# Swapping side chains on a minibinder for a phosphopantetheine-binding protein

The target is a phosphopantetheine-binding protein, or one domain of it, from Cyanophyceae.

Target sequence: MKTHNLDVMQVSQIEKDTEGHELEKFPSLEEVQDWILLYIANLLELETEEIDITVPFSTYGLDSSVAVGLTGDLADWLGLDLDPTLLYDYPTIESLVQYLSSELH

Starting binder: SSDERLKGALLRFLRYFDKHGSAETIDRYVDLFRYLVREGADLDPEFLREAKERMAEIVERIRRAQQ

Predicted structure:
Amino acid sequence: MKTHNLDVMQVSQIEKDTEGHELEKFPSLEEVQDWILLYIANLLELETEEIDITVPFSTYGLDSSVAVGLTGDLADWLGLDLDPTLLYDYPTIESLVQYLSSELH
Amino acid sequence: SSDERLKGALLRFLRYFDKHGSAETIDRYVDLFRYLVREGADLDPEFLREAKERMAEIVERIRRAQQ
């Protein structure tokens, strides 16, 4: 397991930039996908390579309480306010990341 | 533990729904709440009672604002 992936605990850094303006650095979409993979892998006690991003969370046996927890922890990490029903519409890692892509622009 | 995770899920759910809920989305939240309460049947009864009361208050507020 990579220790750098534990950087998902490093919050989105609220910038503090000089003149360049504001700027907070949201994680890249790859970083978001990796964070979700690690989150799910830790819950299932699997390696991230064992998780298929196209397979529904429910197929892995993750129930609605986990889904709400995931969206809440993800919201905290990204500094966003995410709908706890989000995984009803985006029930795979792939679809969730795609949705977040459209929201994060 | 799974109990603490479920309690956290309920509290986060209620916070989000209180802030963002609307008449158009209310049914989806009610359905999810019912599921979470069933999952948490063994949680502290007082916690569950307070969660149910808060959920009912939020729903009532949204329905009144629908006027």

All structures and outcomes here are computed predictions, with no measured affinities behind them.

## 1. Positions 16 and 19

Q: What happens with Tyr16 to Asn and Lys19 to His, in the binder's first helix?

A: The modelled interface deteriorates sharply, so the starting design remains the reference, our best so far. Tyr16 lay along target residues Asp81 to Pro84, and Lys19 formed a salt bridge with Asp81. The variant cannot be placed reliably, leaving its contacts unknown.

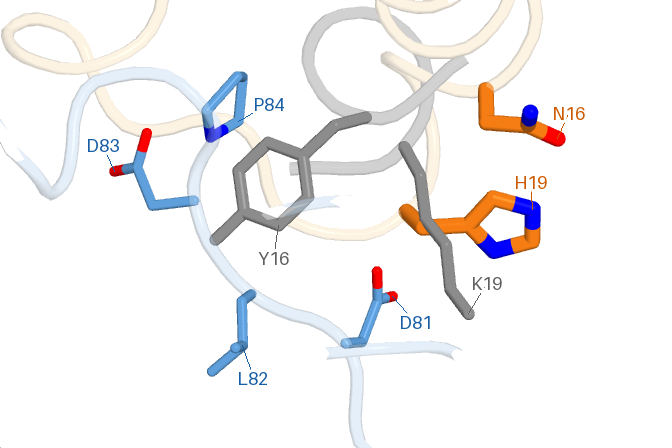
Tyr16 to Asn and Lys19 to His overlaid on the reference pose, with old side chains gray, new ones orange, and target Asp81 to Pro84 blue. The close-ups each come from a single predicted structure, whose polar contacts are dashed; the text goes by what most predictions agree on, which may be fewer bonds.

## 2. Position 35

Q: How does Tyr35 to Lys fare in helix 2?

A: It is computed to be favorable and joins the reference. The tyrosine rested against target Asp63 and Ser64, whereas the flexible lysine hydrogen-bonds to target Tyr88. Binder Asp31 also gains a bond to Tyr88, and binder Glu39 to Ser64's backbone, suggesting a better-seated helix.

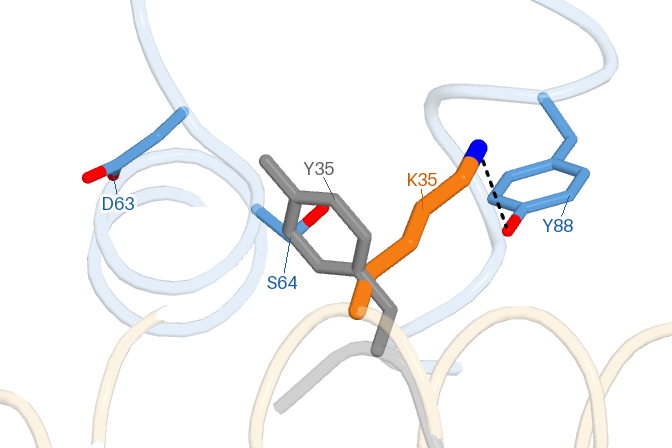
Tyr35 to Lys, with target Asp63, Ser64 and Tyr88.

## 3. Positions 12 and 13

Q: What about Arg12 to Tyr with Phe13 to Leu, in helix 1?

A: The pair is expected to help, and both carry forward. Position 12 trades a salt bridge to target Asp76 for ring packing against Ala75, Leu82 and Pro84, plus a hydrogen bond to Leu82's backbone. Binder Leu13 still meets Pro84. The tyrosine's broader fit may explain the gain, though neither swap is tested alone.

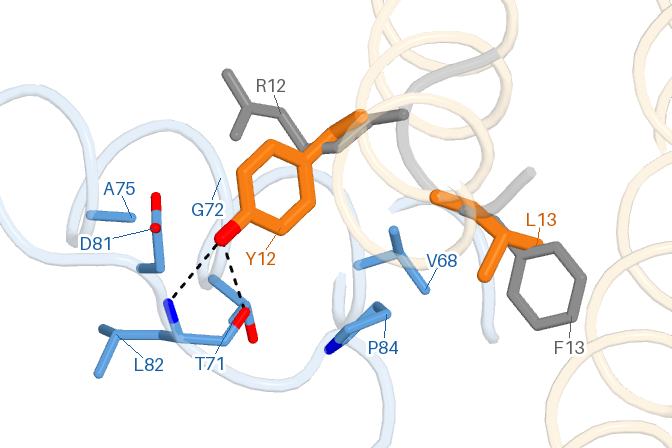
Arg12 to Tyr and Phe13 to Leu, with target Gly72, Ala75, Leu82 and Pro84.

## 4. Position 29

Q: What does Tyr29 to Arg do in helix 2?

A: It is predicted to be strongly deleterious. Tyr29 hydrogen-bonded to target Asp83 while covering Asp83, Pro84 and Thr85. Arginine offers only a salt bridge to Asp83, which apparently cannot replace the ring's packing.

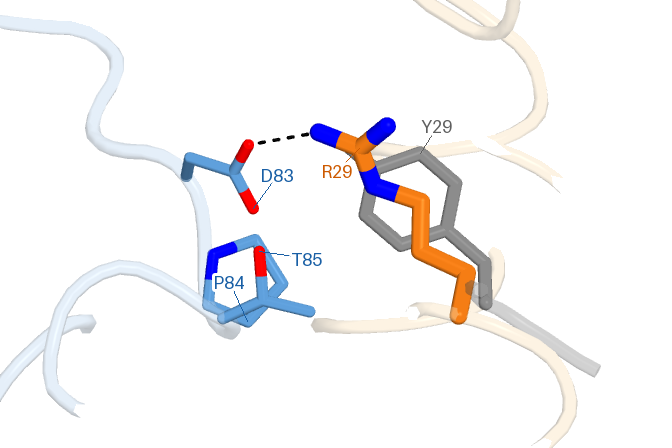
Tyr29 to Arg, with target Asp83, Pro84 and Thr85.

## 5. Position 53

Q: Does Glu53 to Ala matter in helix 3?

A: The swap is predicted to be neutral and is left out. Neither side chain has a lasting contact with the target.

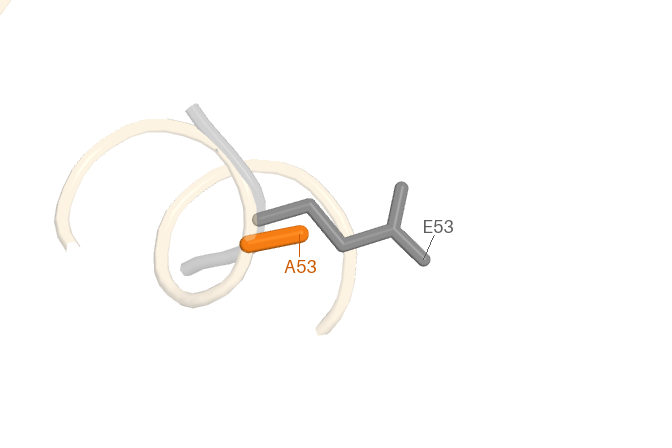
Glu53 to Ala, with no target residue nearby.

## 6. Positions 13 and 16

Q: How do Leu13 to Phe and Tyr16 to Leu perform in helix 1?

A: This variant is far inferior by the score. Position 13 still touches target Pro84, but Leu16 reaches only Asp81 and Pro84, losing the target's Leu82 and Asp83. Removing the broad ring is a plausible cause, although the swaps' effects cannot be separated.

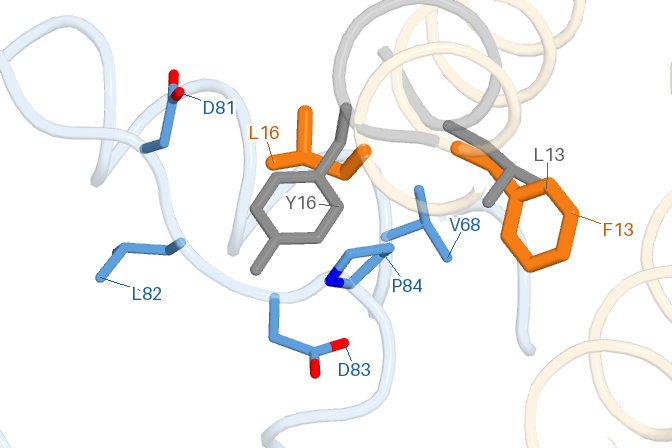
Leu13 to Phe and Tyr16 to Leu, with target Val68 and Asp81 to Pro84.

## 7. Position 39

Q: What follows from Glu39 to Tyr, at the end of helix 2?

A: It is expected to hurt. Tyrosine removes a negative charge beside target Asp63, but loses the backbone hydrogen bonds to target Ser64 and Ser65. Helix 1 also sheds contacts nearby, so the bulky ring may fit poorly.

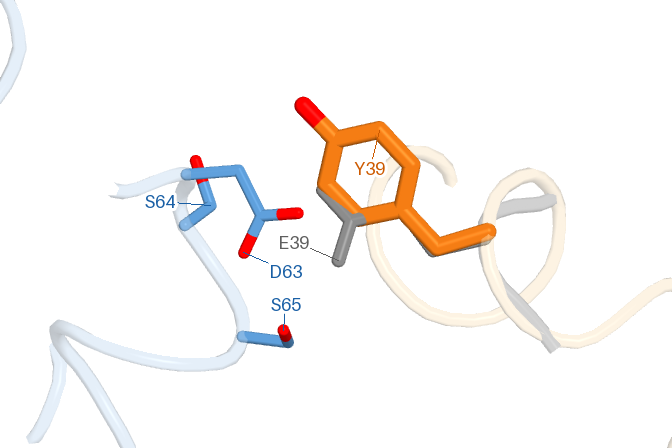
Glu39 to Tyr, with target Asp63, Ser64 and Ser65.

## 8. Position 39 again

Q: And Glu39 to Asn?

A: The modelled interface holds about level, and Glu39 stays. Asparagine only grazes target Asp63, Ser64 and Ser65. It gives up the same backbone bonds and helix 1 contacts as tyrosine, so those losses alone cannot explain step 7. Relief of charge repulsion may offset them here.

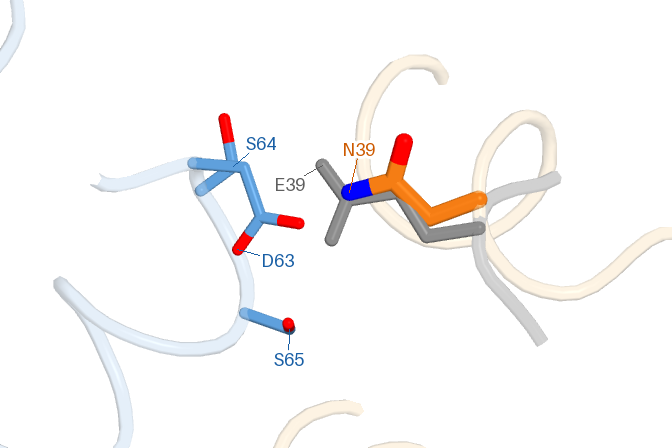
Glu39 to Asn, with target Asp63, Ser64 and Ser65.

## 9. Position 6

Q: What is the effect of Leu6 to Asn in helix 1?

A: Predicted binding is essentially unchanged, as is the reference. Packing against target Ser65 becomes a hydrogen bond to it, seemingly an even trade.

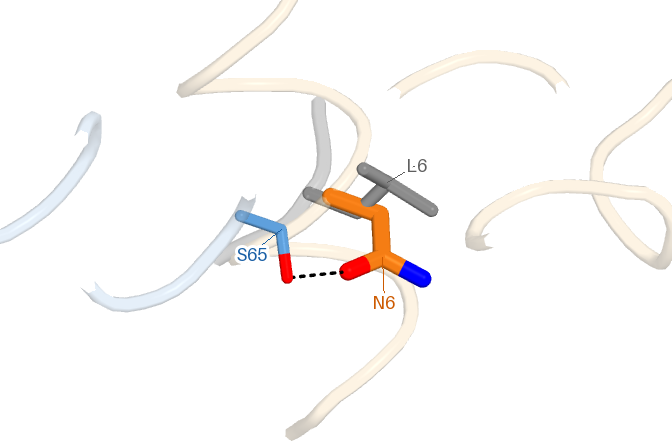
Leu6 to Asn, with target Ser65.

## 10. Positions 32 and 36

Q: How does helix 2 take Leu32 to Met with Leu36 to Tyr?

A: The combination is computed to be highly unfavorable. Met32 keeps target Val68, Pro84 and Tyr88 and adds Thr85. Tyr36 retains target Ser65 but loses Ser64 and Val68, hinting that a ring cannot settle where leucine did.

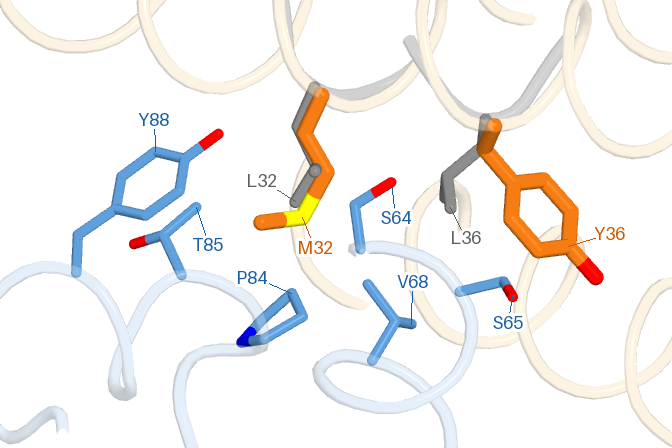
Leu32 to Met and Leu36 to Tyr, with target Ser64, Ser65, Val68, Pro84 and Tyr88.

## 11. Positions 41 and 66

Q: What comes of Ala41 to Glu in a loop and Gln66 to Ala in helix 3?

A: Together they are predicted to be neutral, and neither is kept. Neither position steadily engages the target, before or after.

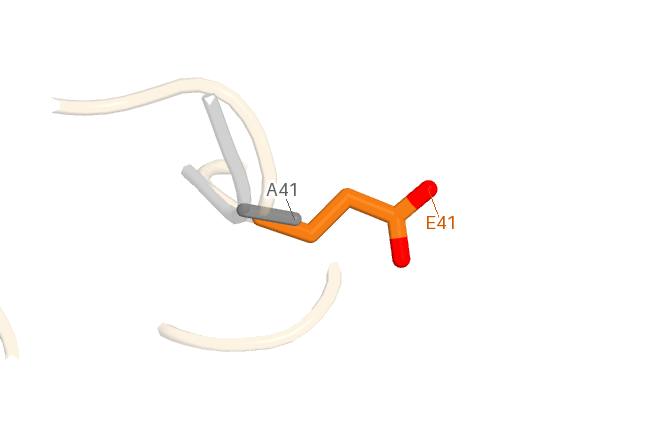
Ala41 to Glu, with no target residue nearby.

## 12. Position 36

Q: What does Leu36 to Gly do in helix 2?

A: The modelled interface deteriorates. Leucine nestled against target Ser64, Ser65 and Val68, while glycine merely brushes Ser64. Lost packing is the likely cost, and glycine may also loosen the helix.

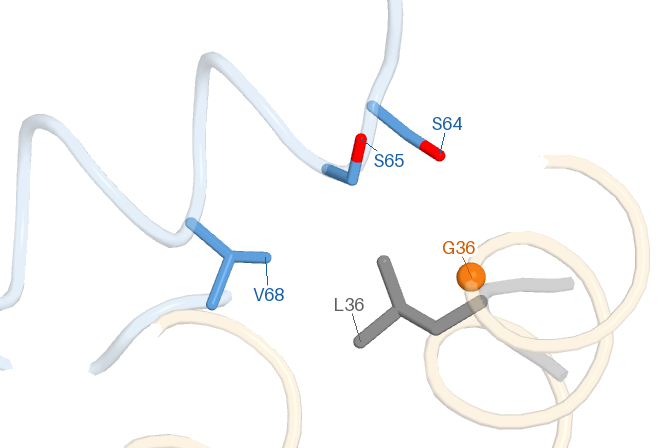
Leu36 to Gly, with target Ser64, Ser65 and Val68.

## 13. Position 20

Q: How does His20 to Tyr compare, at the end of helix 1?

A: It is about equal by the score, so His20 remains. Both rings lean on target Asp81 and hydrogen-bond to it, apparently doing the same job.

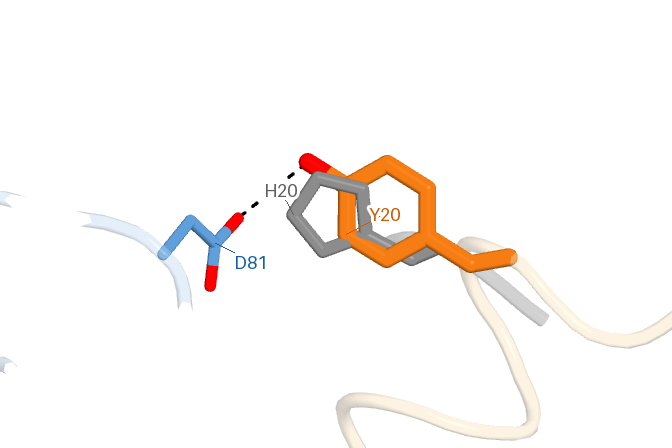
His20 to Tyr, with target Asp81.

## 14. Positions 5 and 16

Q: What about Arg5 to Ile with Tyr16 to Ile, in helix 1?

A: These swaps are predicted to be deleterious. Arg5 lay against target Ser65 and Val66, whereas Ile5 scarcely reaches Ser65. Ile16, like leucine earlier, loses target Leu82 and Asp83. Either shorter side chain could be responsible.

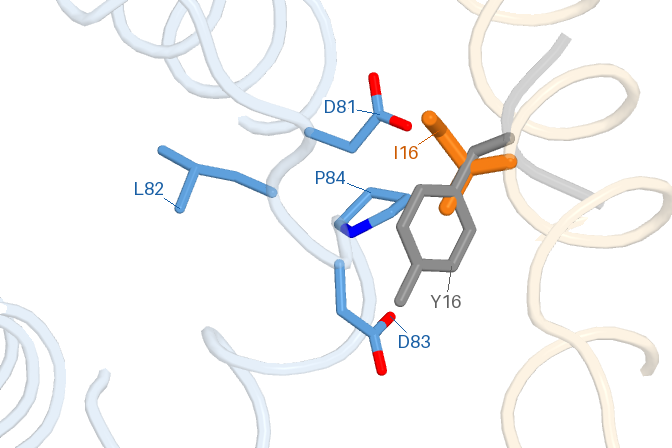
Tyr16 to Ile, with target Asp81 to Pro84.

## 15. Positions 9 and 24

Q: Do Ala9 to Ser in helix 1 and Glu24 to Ser in helix 2 shift the prediction?

A: They are computed to make little difference and are not kept. Ser9 preserves alanine's packing against target Ser65 and Val68 and adds backbone hydrogen bonds to Ser65 and Gly69, perhaps just repaying the cost of burying a hydroxyl. Position 24 has no steady contact either way.

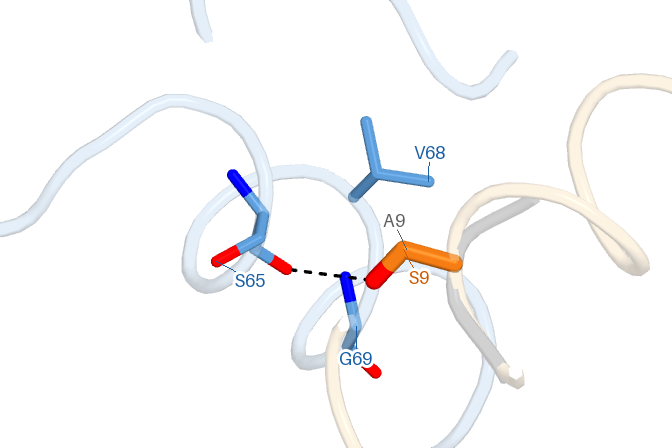
Ala9 to Ser, with target Ser65, Val68 and Gly69.

## 16. Position 6 again

Q: How does Leu6 to Lys fare in helix 1?

A: It is predicted to be beneficial and enters the reference. Lysine hardly touches target Ser65, where leucine packed, so its own contacts do not explain the gain. Its charge may suit this acidic target. Elsewhere, binder Tyr12 picks up target Val68 and Thr71 while losing Ala75.

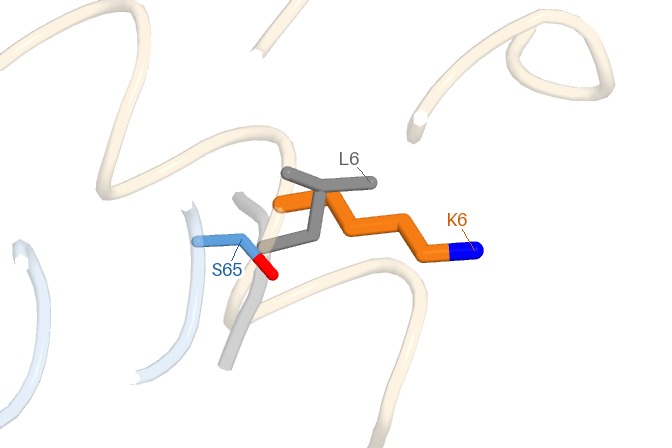
Leu6 to Lys, with target Ser65.

## 17. Position 19

Q: What happens with Lys19 to Arg in helix 1?

A: The modelled interface neither improves nor deteriorates appreciably, and Lys19 stays. Either positive side chain forms the salt bridge with target Asp81.

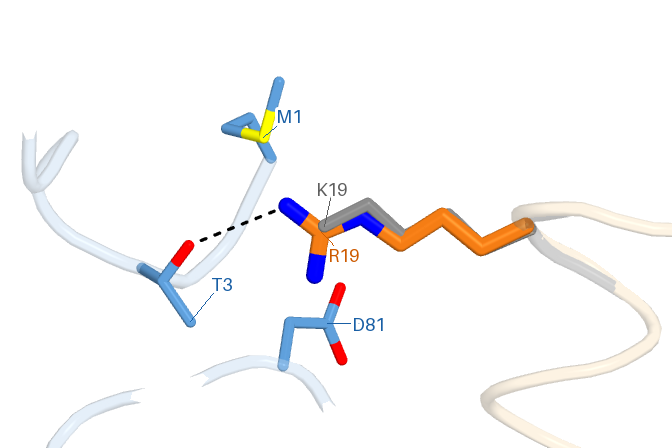
Lys19 to Arg, with target Met1, Thr3 and Asp81.

## 18. Positions 13 and 35

Q: What do Leu13 to Pro in helix 1 and Lys35 to Leu in helix 2 bring?

A: They are expected to hurt badly. Pro13 touches target Val68 as well as Pro84, but proline tends to disrupt helices. Leu35 rests against target Ser64, and the hydrogen bonds from binder positions 35 and 31 to target Tyr88 disappear. Both swaps could contribute.

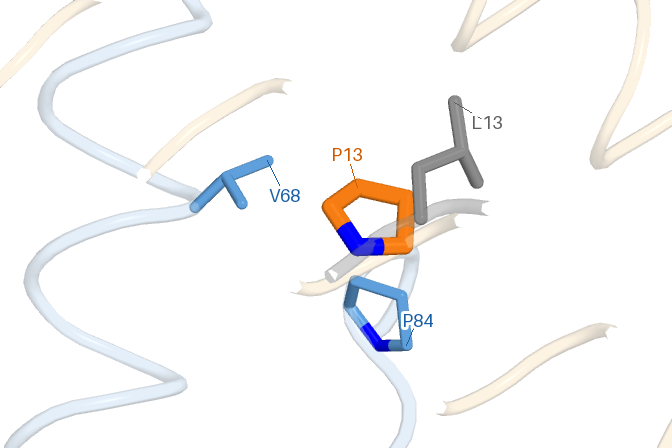
Leu13 to Pro, with target Val68 and Pro84.

## 19. Position 32

Q: What does Leu32 to Met do alone in helix 2?

A: It is predicted to be neutral, so Leu32 remains. Methionine keeps target Val68, Thr85 and Tyr88 but loses Pro84. This points to Leu36 to Tyr as the main liability in step 10, although the reference has since gained Lys6.

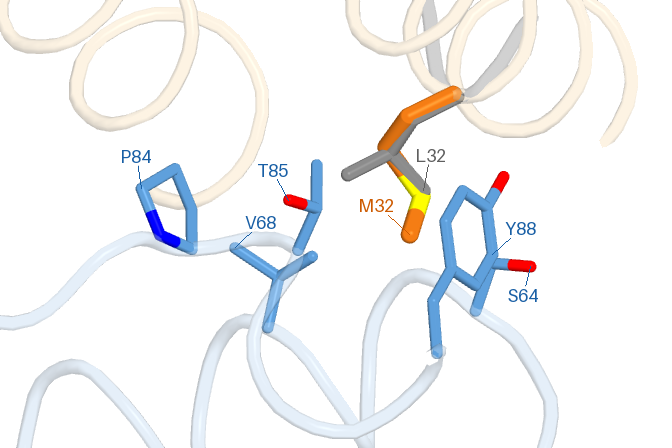
Leu32 to Met, with target Val68, Pro84, Thr85 and Tyr88.

## What this target wants

The best design carries Leu6 to Lys, Arg12 to Tyr, Phe13 to Leu and Tyr35 to Lys. It is far superior to the start by the score, with a confidently modelled interface.

Final binder: SSDERKKGALLYLLRYFDKHGSAETIDRYVDLFRKLVREGADLDPEFLREAKERMAEIVERIRRAQQ

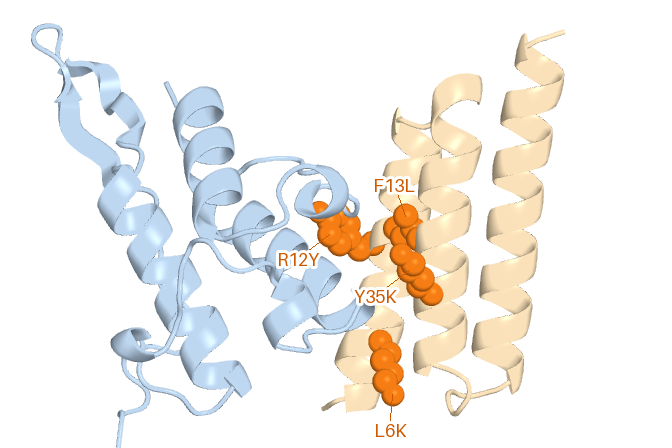
The final complex, with the target pale blue, the binder pale orange and side chains that differ from the start as orange spheres.

The predictions favor tyrosines at binder positions 12, 16 and 29, covering the target's Asp81 to Thr85 loop. Beside them, target Asp81 pairs with a positive side chain at 19 and a hydrogen-bonding ring at 20.

Around target Val68 and Pro84, the models favor a small binder residue at 9, leucine at 13 alongside Tyr12, leucine or methionine at 32, and leucine at 36. Lysine is preferred at 35, where it bonds to target Tyr88, and at 6, for less certain reasons.

The predictions argue against arginine at 29, tyrosine at 39, and glycine or probably tyrosine at 36. On the weaker evidence of paired swaps, they also discourage proline at 13 and giving up the aromatic ring at 16.